# Shaping an antibody against a Roadblock/LAMTOR2 protein

The target is a Roadblock/LAMTOR2 domain-containing protein from Caballeronia.

Target sequence (residues named without a prefix): MTINSEVASEPQESPPESLRTLAAHLERALDAGRNVVLMRRDAESFSVCLGNPENEDDKLKSLGTLTASTVNEILESTRAGANRLSVGDEEYRFFRSFTQIDNVGAVVFAPA

Starting antibody Fv (heavy chain H:, light chain L:, each numbered sequentially): VH: QVQLKESGPGLVQPSQTLSLTCTVSGFSVTNSSFNWVRQATGRGLEWMGGVRPNRGPVYNSALKSRLTITRDTSKSQVFLKMHSLQSEDTATYYCARTDYSDDTYNYAMDAWGQGTTVTVSS VL: DIQMTQSPASLSASLGETVTIECRASEDILSDFAWYQQKPGKSPQLLIYNADNLETGVPSRFSGSGSGTQYSLKINSLQSEDVASYFCQHFYLHRWTFGGGTKLELK

Here is the predicted structure of the unmutated complex.
Amino acid sequence: MTINSEVASEPQESPPESLRTLAAHLERALDAGRNVVLMRRDAESFSVCLGNPENEDDKLKSLGTLTASTVNEILESTRAGANRLSVGDEEYRFFRSFTQIDNVGAVVFAPA
Amino acid sequence: QVQLKESGPGLVQPSQTLSLTCTVSGFSVTNSSFNWVRQATGRGLEWMGGVRPNRGPVYNSALKSRLTITRDTSKSQVFLKMHSLQSEDTATYYCARTDYSDDTYNYAMDAWGQGTTVTVSS
Amino acid sequence: DIQMTQSPASLSASLGETVTIECRASEDILSDFAWYQQKPGKSPQLLIYNADNLETGVPSRFSGSGSGTQYSLKINSLQSEDVASYFCQHFYLHRWTFGGGTKLELK
């Protein structure tokens, strides 16, 4: 009996949950013509927002929170600068960067 | 108030191509997606595919090879074309909207047409 | 593709009872989830979006709950106009998949 055939459901079609979560927020960013912005709330969580930090008139819209563990996985699985992420039939191209918003550090995922 | 109305041929023969039109009124179509959903008599709902405001269409993988969904924003219309019809394609076909302008980005189908029945003769 | 398993397929209940319909997704769908009501001969209508938010005009006796892979619709104090089919649906990652439906009838 090969253990390998029983280990994974659909390994080449299923990225990690943290990256599927990023993709879901990138879908909203694409629909809004904005970026995904992560800002630390406390030691264990980050706020997820949509917005364009380069435009001071663009108000950030909160989408909720992510655990620090999930954010860390996202950062370890993506790179600063240009990224490609495949989830299902979709490919997401985005630029990851860092900035400050009201003196709070923010990680920005800008769809390409 | 939002209204969607499906129109089409009613009766088609196997192997032919189905063409349906959804006419939308009562709101701007630029910030909405539109989906086609079908329901065979006494059966459940099956999402077929849809068009999105700023990106290409999405399709149910089981239907993708024979399905094309497009829209004409100037006419407030959404179209379905499905090739190679078979008797199991007999169903009521619904057009449904998702409002993308809402800040909540709720992608549920919040407006539905009355449906149009298509019978594929065997 | 994410599978949606809805139960029960049919349900009989008396006026005034509370009923619960369940839906399970094969993967975490992050509460990108909705419930629809379809009365006989009519189009579906949205009841609940994002798992637990009532659509405008839906009576408060309807409520939704759940997260991750498990979701429920509850109807308190069943009324005769609640006789319908009910469908769950996810819309995670711009894929819309419906559950198999639950036909609700009065005893």
């Amino acid at each position: 009996m090969t253990i390998n055939s029983e280990v994974a459901s659909e390994p080449q079609e299923s990225p990690p949950e943290s990256l599927r979560t990023l993709a879901a927020h990138l879908e909203r960013a694409l629909d809004a013509g904005r970026n995904v912005v992560l800002m630390r709330r406390d030691a264990e969580s980050f706020s997820v927002c949509l917005g364009n930090p380069e435009n001071e008139d663009d108000k950030l819209k909160s989408l909720g929170t992510l655990t620090a563990s999930t954010v860390n996985e996202i950062l370890e699985s993506t790179r600063a600068g240009a990224n490609r992420l495949s989830v299902g039939d979709e490919e997401y191209r985005f630029f990851r960067s860092f900035t400050q918003i009201d003196n709070v550090g923010a990680v920005v995922f800008a769809p390409a | 108030q939002v209204q969607l109305k499906e129109s089409g041929p009613g009766l088609v023969q196997p192997s032919q191509t189905l063409s349906l039109t959804c006419t939308v009124s009562g709101f701007s179509v630029t910030n909405s997606s539109f989906n086609w959903v079908r329901q065979a008599t006494g059966r459940g709902l099956e999402w077929m595919g849809g068009v999105r405001p700023n990106r290409g269409p999405v399709y149910n993988s089981a239907l993708k090879s024979r399905l094309t969904i497009t829209r004409d924003t100037s006419k407030s219309q959404v179209f379905l074309k499905m090739h190679s019809l078979q008797s199991e394609d007999t169903a009521t076909y619904y057009c449904a909207r998702t409002d993308y302008s809402d800040d909540t980005y709720n992608y549920a189908m919040d407006a539905w047409g009355q449906g149009t029945t298509v019978t594929v003769s065997s | 593709d994410i599978q949606m398993t809805q139960s029960p397929a049919s349900l009989s209940a008396s006026l005034g009872e509370t009923v619960t319909i369940e839906c399970r997704a094969s993967e975490d769908i992050l509460s990108d989830f909705a419930w629809y009501q379809q009365k006989p001969g009519k189009s579906p209508q949205l009841l609940i979006y994002n798992a637990d938010n009532l659509e405008t005009g839906v009576p408060s006796r309807f409520s939704g709950s759940g997260s991750g892979t498990q979701y429920s619709l509850k109807i308190n104090s069943l009324q005769s106009e609640d006789v319908a089919s009910y469908f769950c649906q996810h819309f995670y990652l711009h894929r819309w998949t419906f559950g198999g439906g639950t036909k609700l009838e009065l005893k």

All structures and binding outcomes here are computed predictions, not measurements.

## CDR-H3, CDR-H2 and nearby CDR-L3

Step 1. What does H:Y100F/L:F91Y do? H:Y100 rests against target D31, while L:F91 has no lasting contact.

Prediction: The pair comes out ahead of the start and becomes the parent, the design on which further changes are made. H:F100 lies against R28, D31 and A32, L:Y91 grazes R28, and H:Y107 gains a hydrogen bond to the target's E27 backbone. Losing the hydroxyl may let H:F100 settle against the helix, but either change could be responsible.

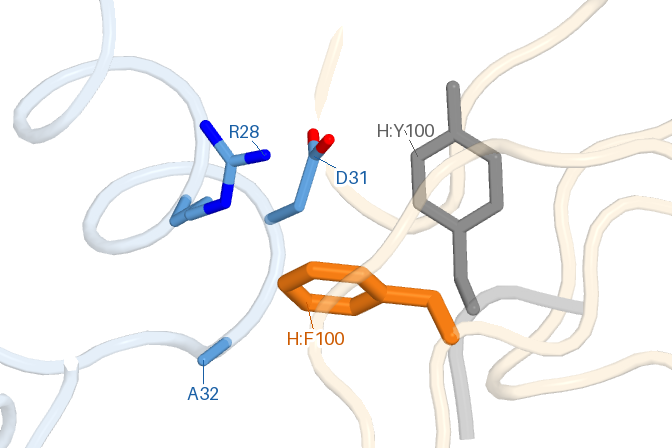
H:Y100F beside target R28, D31 and A32, with the old side chain gray, the new one orange and target residues blue. In every panel, a dashed line is a polar contact in that particular model; a bond that most other predictions lack is treated as absent in the text.

Step 2. How does H:Y105R/L:Y91L fare? H:Y105 makes a backbone hydrogen bond to R28, another hydrogen bond to R34, and covers L50, K61 and L63. L:Y91 brushes R28.

Prediction: Predicted affinity holds about level, and the parent stays. Neither new residue keeps a target contact, and H:Y107 and L:H94 lose their hydrogen bonds to target E27. The contacts do not explain why this costs so little.

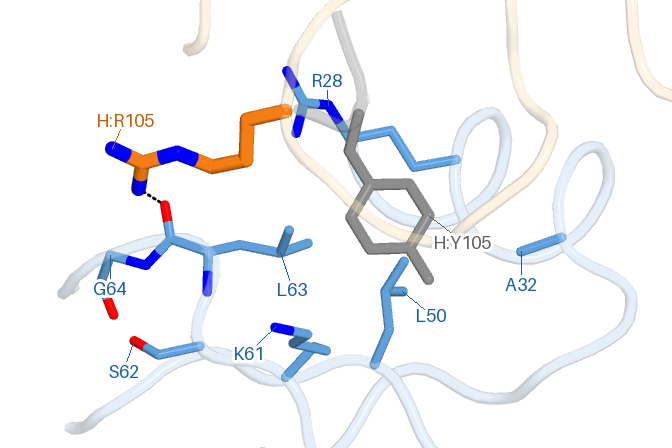
H:Y105R near target R28, L50, K61 and L63.

Step 3. What follows from H:R55Y/H:Y107D? H:R55 forms salt bridges with target E27 and D31 and touches target L30. H:Y107 lies against R28 and D31, hydrogen bonding to D31 and the E27 backbone.

Prediction: This variant scores far below the parent, and its placement on the target is uncertain. Removing a positive charge and adding a negative one beside two target acids is a likely cause.

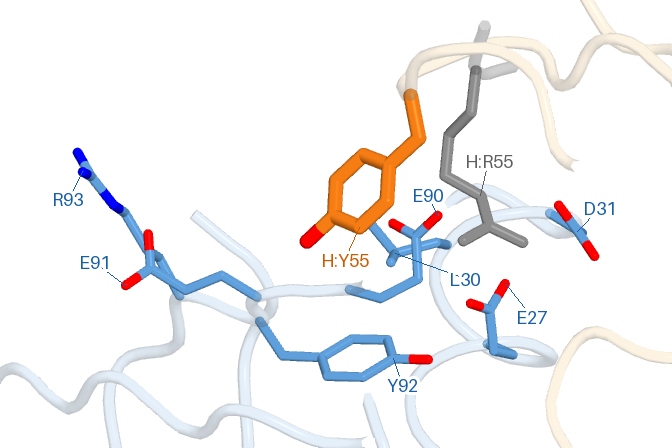
H:R55Y near target E27, L30, D31 and E90.

Step 4. What about H:N54Y/H:Y105E? H:N54 has no regular partner, whereas H:Y105 spans R28, R34, L50, K61 and L63.

Prediction: Predicted affinity falls steeply, and no reliable binding arrangement emerges. Glutamate may suit the two target leucines poorly, though the bulky H:Y54 could also be at fault.

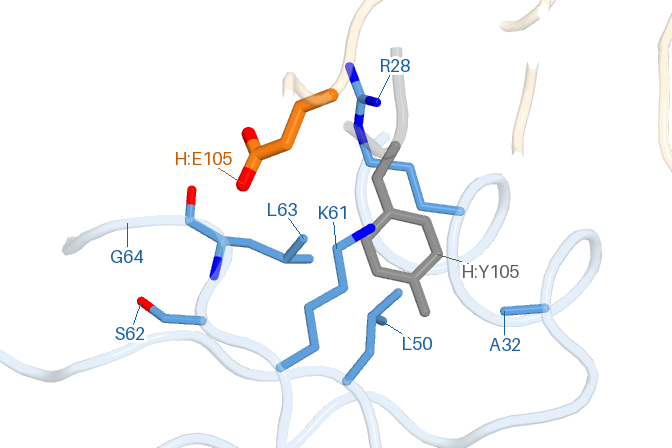
H:Y105E near target R28, L50, K61 and L63.

Step 5. How does H:R55K/L:Y92H compare? H:R55 bridges target E27 and D31, and L:Y92 sits on A24.

Prediction: It comes out behind the parent. H:K55 pairs with E27 and E90, leaving D31, and L:H92 only skims A24. H:R52 loses its E27 salt bridge, and H:Y105 and H:Y107 each lose a backbone hydrogen bond. Charge alone may not replace arginine's broad, branched tip, although the smaller ring at L:92 may contribute.

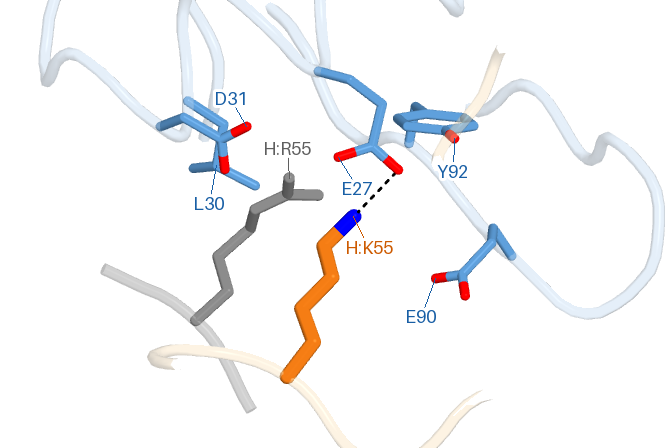
H:R55K near target E27, D31 and E90.

Step 6. Where does H:D103G/H:Y107H land? H:D103 makes a backbone hydrogen bond to K61, and H:Y107 engages target E27, R28 and D31.

Prediction: The pair is predicted to destabilize the complex. Neither replacement stays in contact with the target. Histidine may be too short to reach tyrosine's partners, and glycine may loosen the loop.

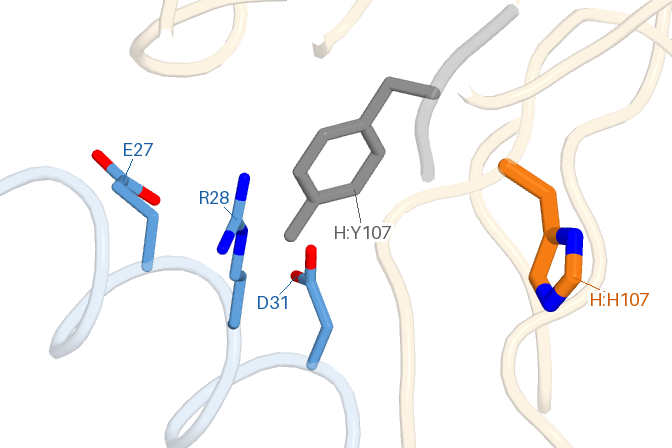
H:Y107H near target E27, R28 and D31.

## The light-chain loops and their heavy-chain neighbors

Step 7. What happens with L:L93R alone? This CDR-L3 leucine nestles against R20, A23 and A24 on the target helix.

Prediction: Predicted affinity decreases sharply, leaving the binder's position in doubt. Two alanines offer a small nonpolar surface that probably suits leucine better than a long charged side chain, and R20 may add repulsion.

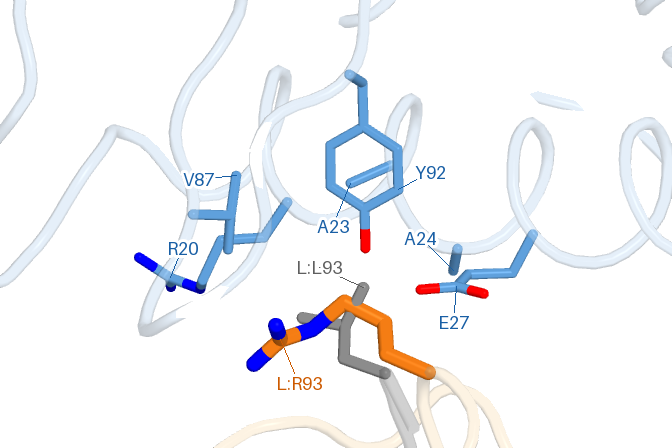
L:L93R near target R20, A23, A24 and V87.

Step 8. What is the effect of H:D102N/L:D32E? H:D102 makes no consistent contact, while L:D32 forms a salt bridge with R28.

Prediction: The variant scores about level with the parent and is not carried forward. L:E32 keeps the bridge, H:N102 remains unengaged, and L:D28 gains a backbone hydrogen bond to R20. Target R28 appears to accept either length of acid.

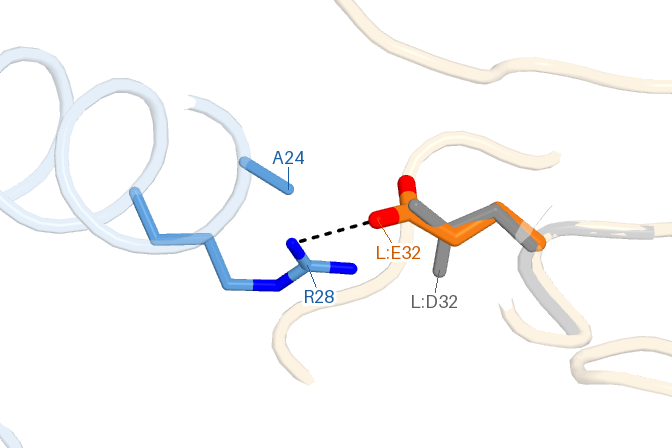
L:D32E near target A24 and R28.

Step 9. And H:Y107K/L:D32I? The tyrosine contacts target E27, R28 and D31, and the aspartate pairs with R28.

Prediction: Here predicted affinity falls. H:K107 finds no stable partner and L:I32 merely grazes R28. H:Y105 loses its backbone bond to R28, although L:Y91 gains a hydrogen bond to D31. Depriving R28 of both a neighboring ring and a countercharge plausibly explains the decline.

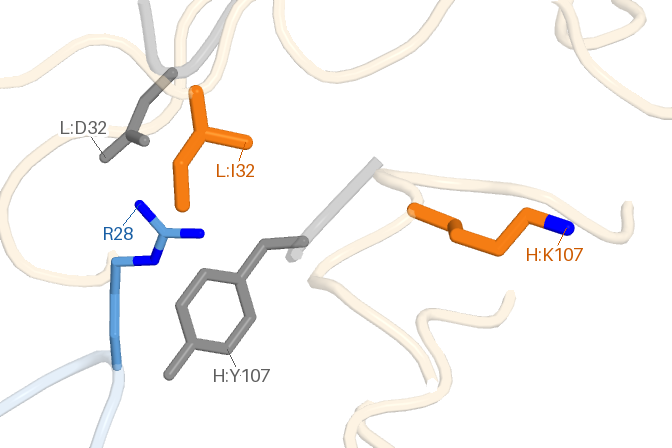
H:Y107K/L:D32I around target R28, with the old binder overlaid on the new pose.

Step 10. How does H:R55Y/H:Y105M perform? H:R55 pairs with target E27 and D31, while H:Y105 bonds to R28 and R34 and covers L50, K61 and L63.

Prediction: It scores below the parent. The modelled arrangement is too uncertain to assign contacts, but tyrosine cannot reproduce arginine's salt bridges, which may account for some of the loss.

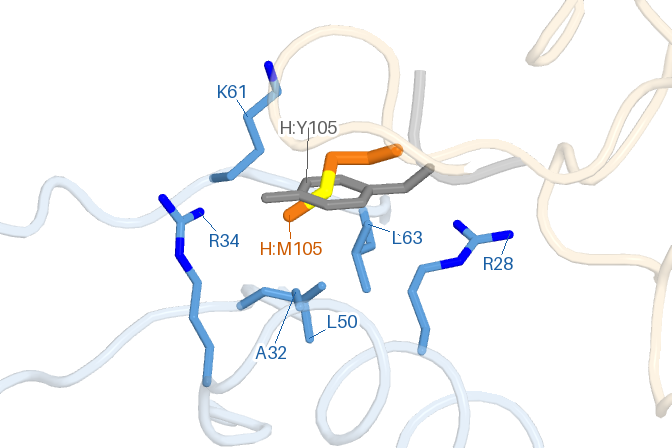
H:Y105M near target R28, R34, L50, K61 and L63.

Step 11. What does L:L30N do by itself? This CDR-L1 leucine leans on target T21.

Prediction: Predicted affinity rises, making this the new parent. L:N30 only brushes H25, so contacts offer little explanation. A polar side chain may simply be more comfortable near target E17, T21 and H25.

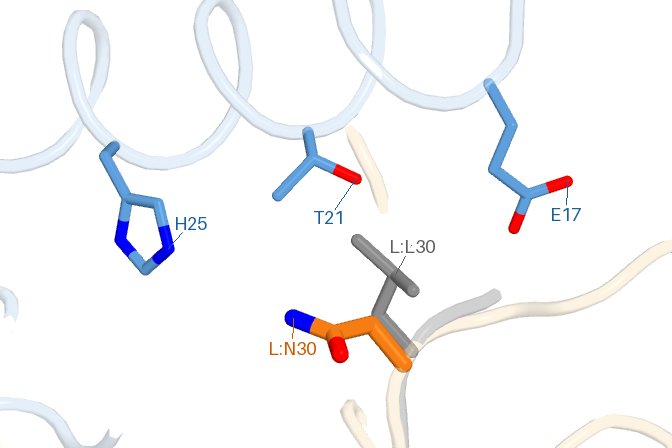
L:L30N near target E17, T21 and H25.

## The CDR-H3 tyrosines

Step 12. What comes of H:Y105S/H:Y107F? H:Y105 now covers A32, L50, K61 and L63 and bonds to R28 and R34. H:Y107 lies on R28 and D31 and hydrogen bonds to D31 and the target's E27 backbone.

Prediction: The pair comes out far behind in the prediction. H:S105 makes only glancing contacts, and L:L93 slips off R20. H:F107 still lies against E27, R28 and D31 but forms neither hydrogen bond. The missing hydroxyl probably matters, perhaps along with the lost bulk at H:105.

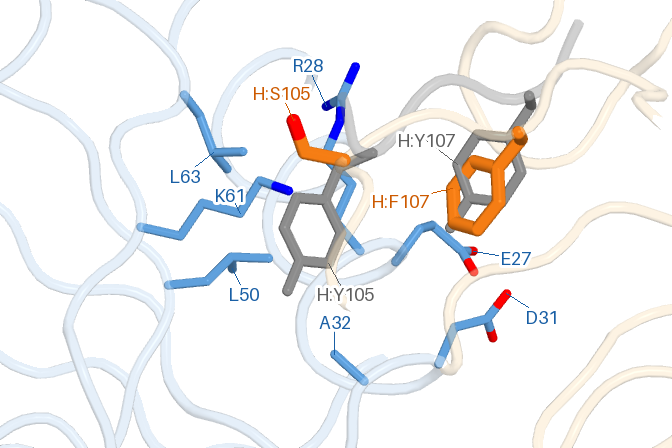
H:Y105S/H:Y107F near target E27, R28, D31, K61 and L63.

Step 13. What if the changes are H:Y107F/L:Y91V? H:Y107 has the same partners as before, and L:Y91 lightly touches R28.

Prediction: This combination is predicted to destabilize the complex strongly. H:F107 rests on R28 and L50, L:V91 is out of contact, and H:Y105 loses its backbone bond to R28. Both phenylalanine variants point toward a role for the H:Y107 hydroxyl, though neither isolates it.

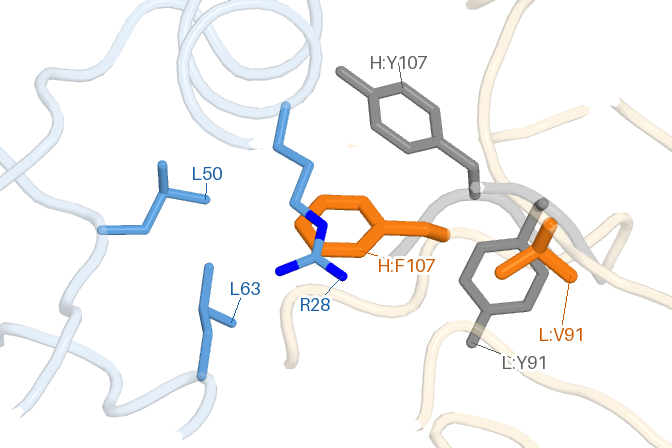
H:Y107F/L:Y91V near target R28, L50 and L63, with the old binder overlaid on the new pose.

## Along the target helix

Step 14. How does H:N54R/L:N30E turn out? H:N54 has no persistent contact, and L:N30 just reaches H25.

Prediction: Predicted affinity increases, and both changes join the parent. H:R54 hydrogen bonds to the D31 backbone and touches G33, while L:E30 meets T21 with a hydrogen bond. These gains may outweigh placing L:E30 near the similarly charged E17 and losing the bond from H:D103 to K61. The two contributions cannot be separated.

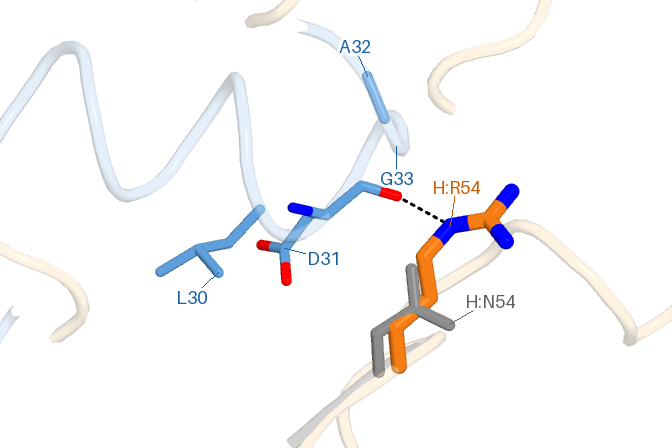
H:N54R near target L30, D31, A32 and G33.

Step 15. What does H:R55Y do on its own? The arginine still bridges target E27 and D31 and touches target L30.

Prediction: The design scores far below the parent. H:Y55 presses against target E27, L30, E90 and Y92, but the salt bridges are gone, and H:P53 and H:R54 lose their D31 contacts. Aromatic packing seems a poor substitute for arginine on this acidic surface.

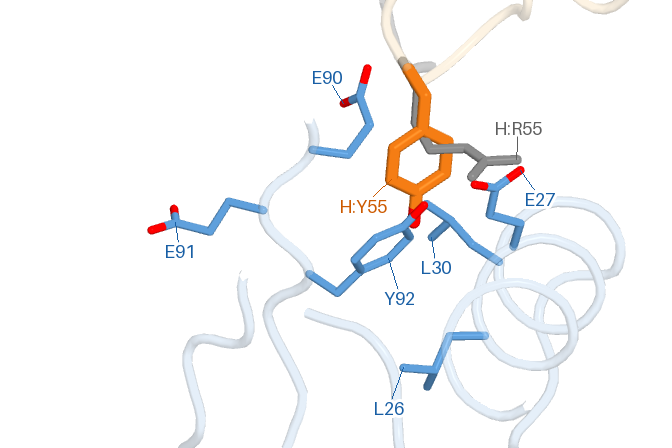
H:R55Y near target E27, L30, E90 and Y92, with the old binder overlaid on the new pose.

Step 16. Where does L:E30Y/L:L93E lead? L:E30 bonds to T21 close to E17, and L:L93 covers A23 and A24.

Prediction: There is a large fall in predicted affinity. Yet L:Y30 hydrogen bonds to E17, L:E93 forms a salt bridge with R20, and H:K64 gains one with D89. As with L:L93R, putting a charge in place of leucine's nonpolar contact may be the main cost, though L:Y30 could share the blame.

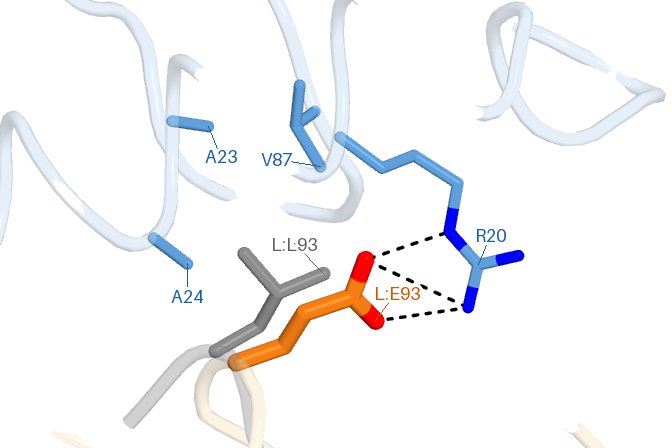
L:L93E near target R20, A23, A24 and V87.

Step 17. What results from H:S33R/L:R95P? H:S33, in CDR-H1, has no steady partner, while L:R95 forms a salt bridge with D89.

Prediction: The pair is predicted to stabilize the complex and is kept. H:R33 forms salt bridges with target E27 and D31, while L:P95 gives up the D89 contact. L:H94 moves its hydrogen bond from E27 to E90, L:Y92 bonds to the T21 backbone, and H:Y107 adds packing against E27. The new bridges may drive the gain, but proline could also help by reshaping CDR-L3.

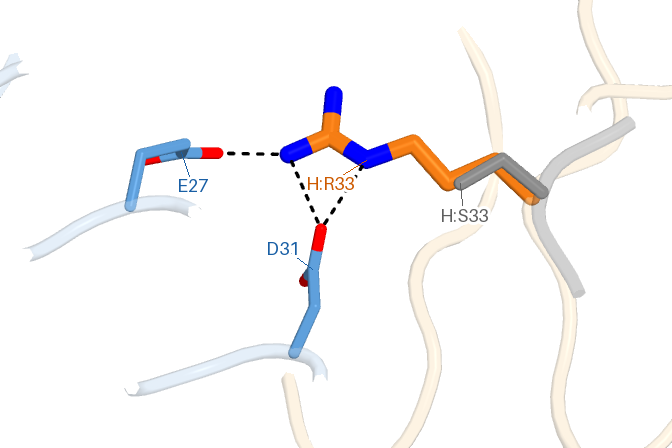
H:S33R near target E27 and D31.

## The interface as a whole

The best design comes from step 17 and scores far above the start, with a confidently predicted interface. It carries H:S33R/H:N54R/H:Y100F/L:L30E/L:F91Y/L:R95P.

Final sequence: VH: QVQLKESGPGLVQPSQTLSLTCTVSGFSVTNSRFNWVRQATGRGLEWMGGVRPRRGPVYNSALKSRLTITRDTSKSQVFLKMHSLQSEDTATYYCARTDFSDDTYNYAMDAWGQGTTVTVSS VL: DIQMTQSPASLSASLGETVTIECRASEDIESDFAWYQQKPGKSPQLLIYNADNLETGVPSRFSGSGSGTQYSLKINSLQSEDVASYFCQHYYLHPWTFGGGTKLELK

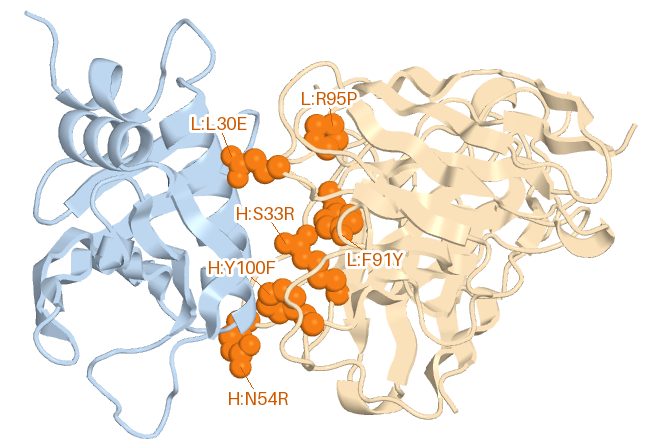
The final complex, with the target pale blue, the binder pale orange and side chains that differ from the start as orange spheres.

The predictions favor arginines around target E27, D31 and E90. H:R55 has the most direct support, since tyrosine alone sharply lowers predicted affinity. H:R33 and H:R52 add salt bridges, and H:R54 reaches the backbone at the helix's end.

In CDR-H3, they favor tyrosine at H:107, offering both a ring and a hydroxyl to E27, R28 and D31. Every replacement comes out behind, though always alongside another change. H:F100 and H:Y105 add aromatic packing, but H:105 seems less strict, as one arginine variant holds level.

On the light chain, they favor nonpolar leucine at L:93 over A23 and A24, either acid at L:32 opposite R28, and a polar residue such as asparagine or glutamate at L:30. They argue against charge at L:93, replacing H:R55 or removing the H:Y107 hydroxyl, even when the substitute makes new contacts of its own.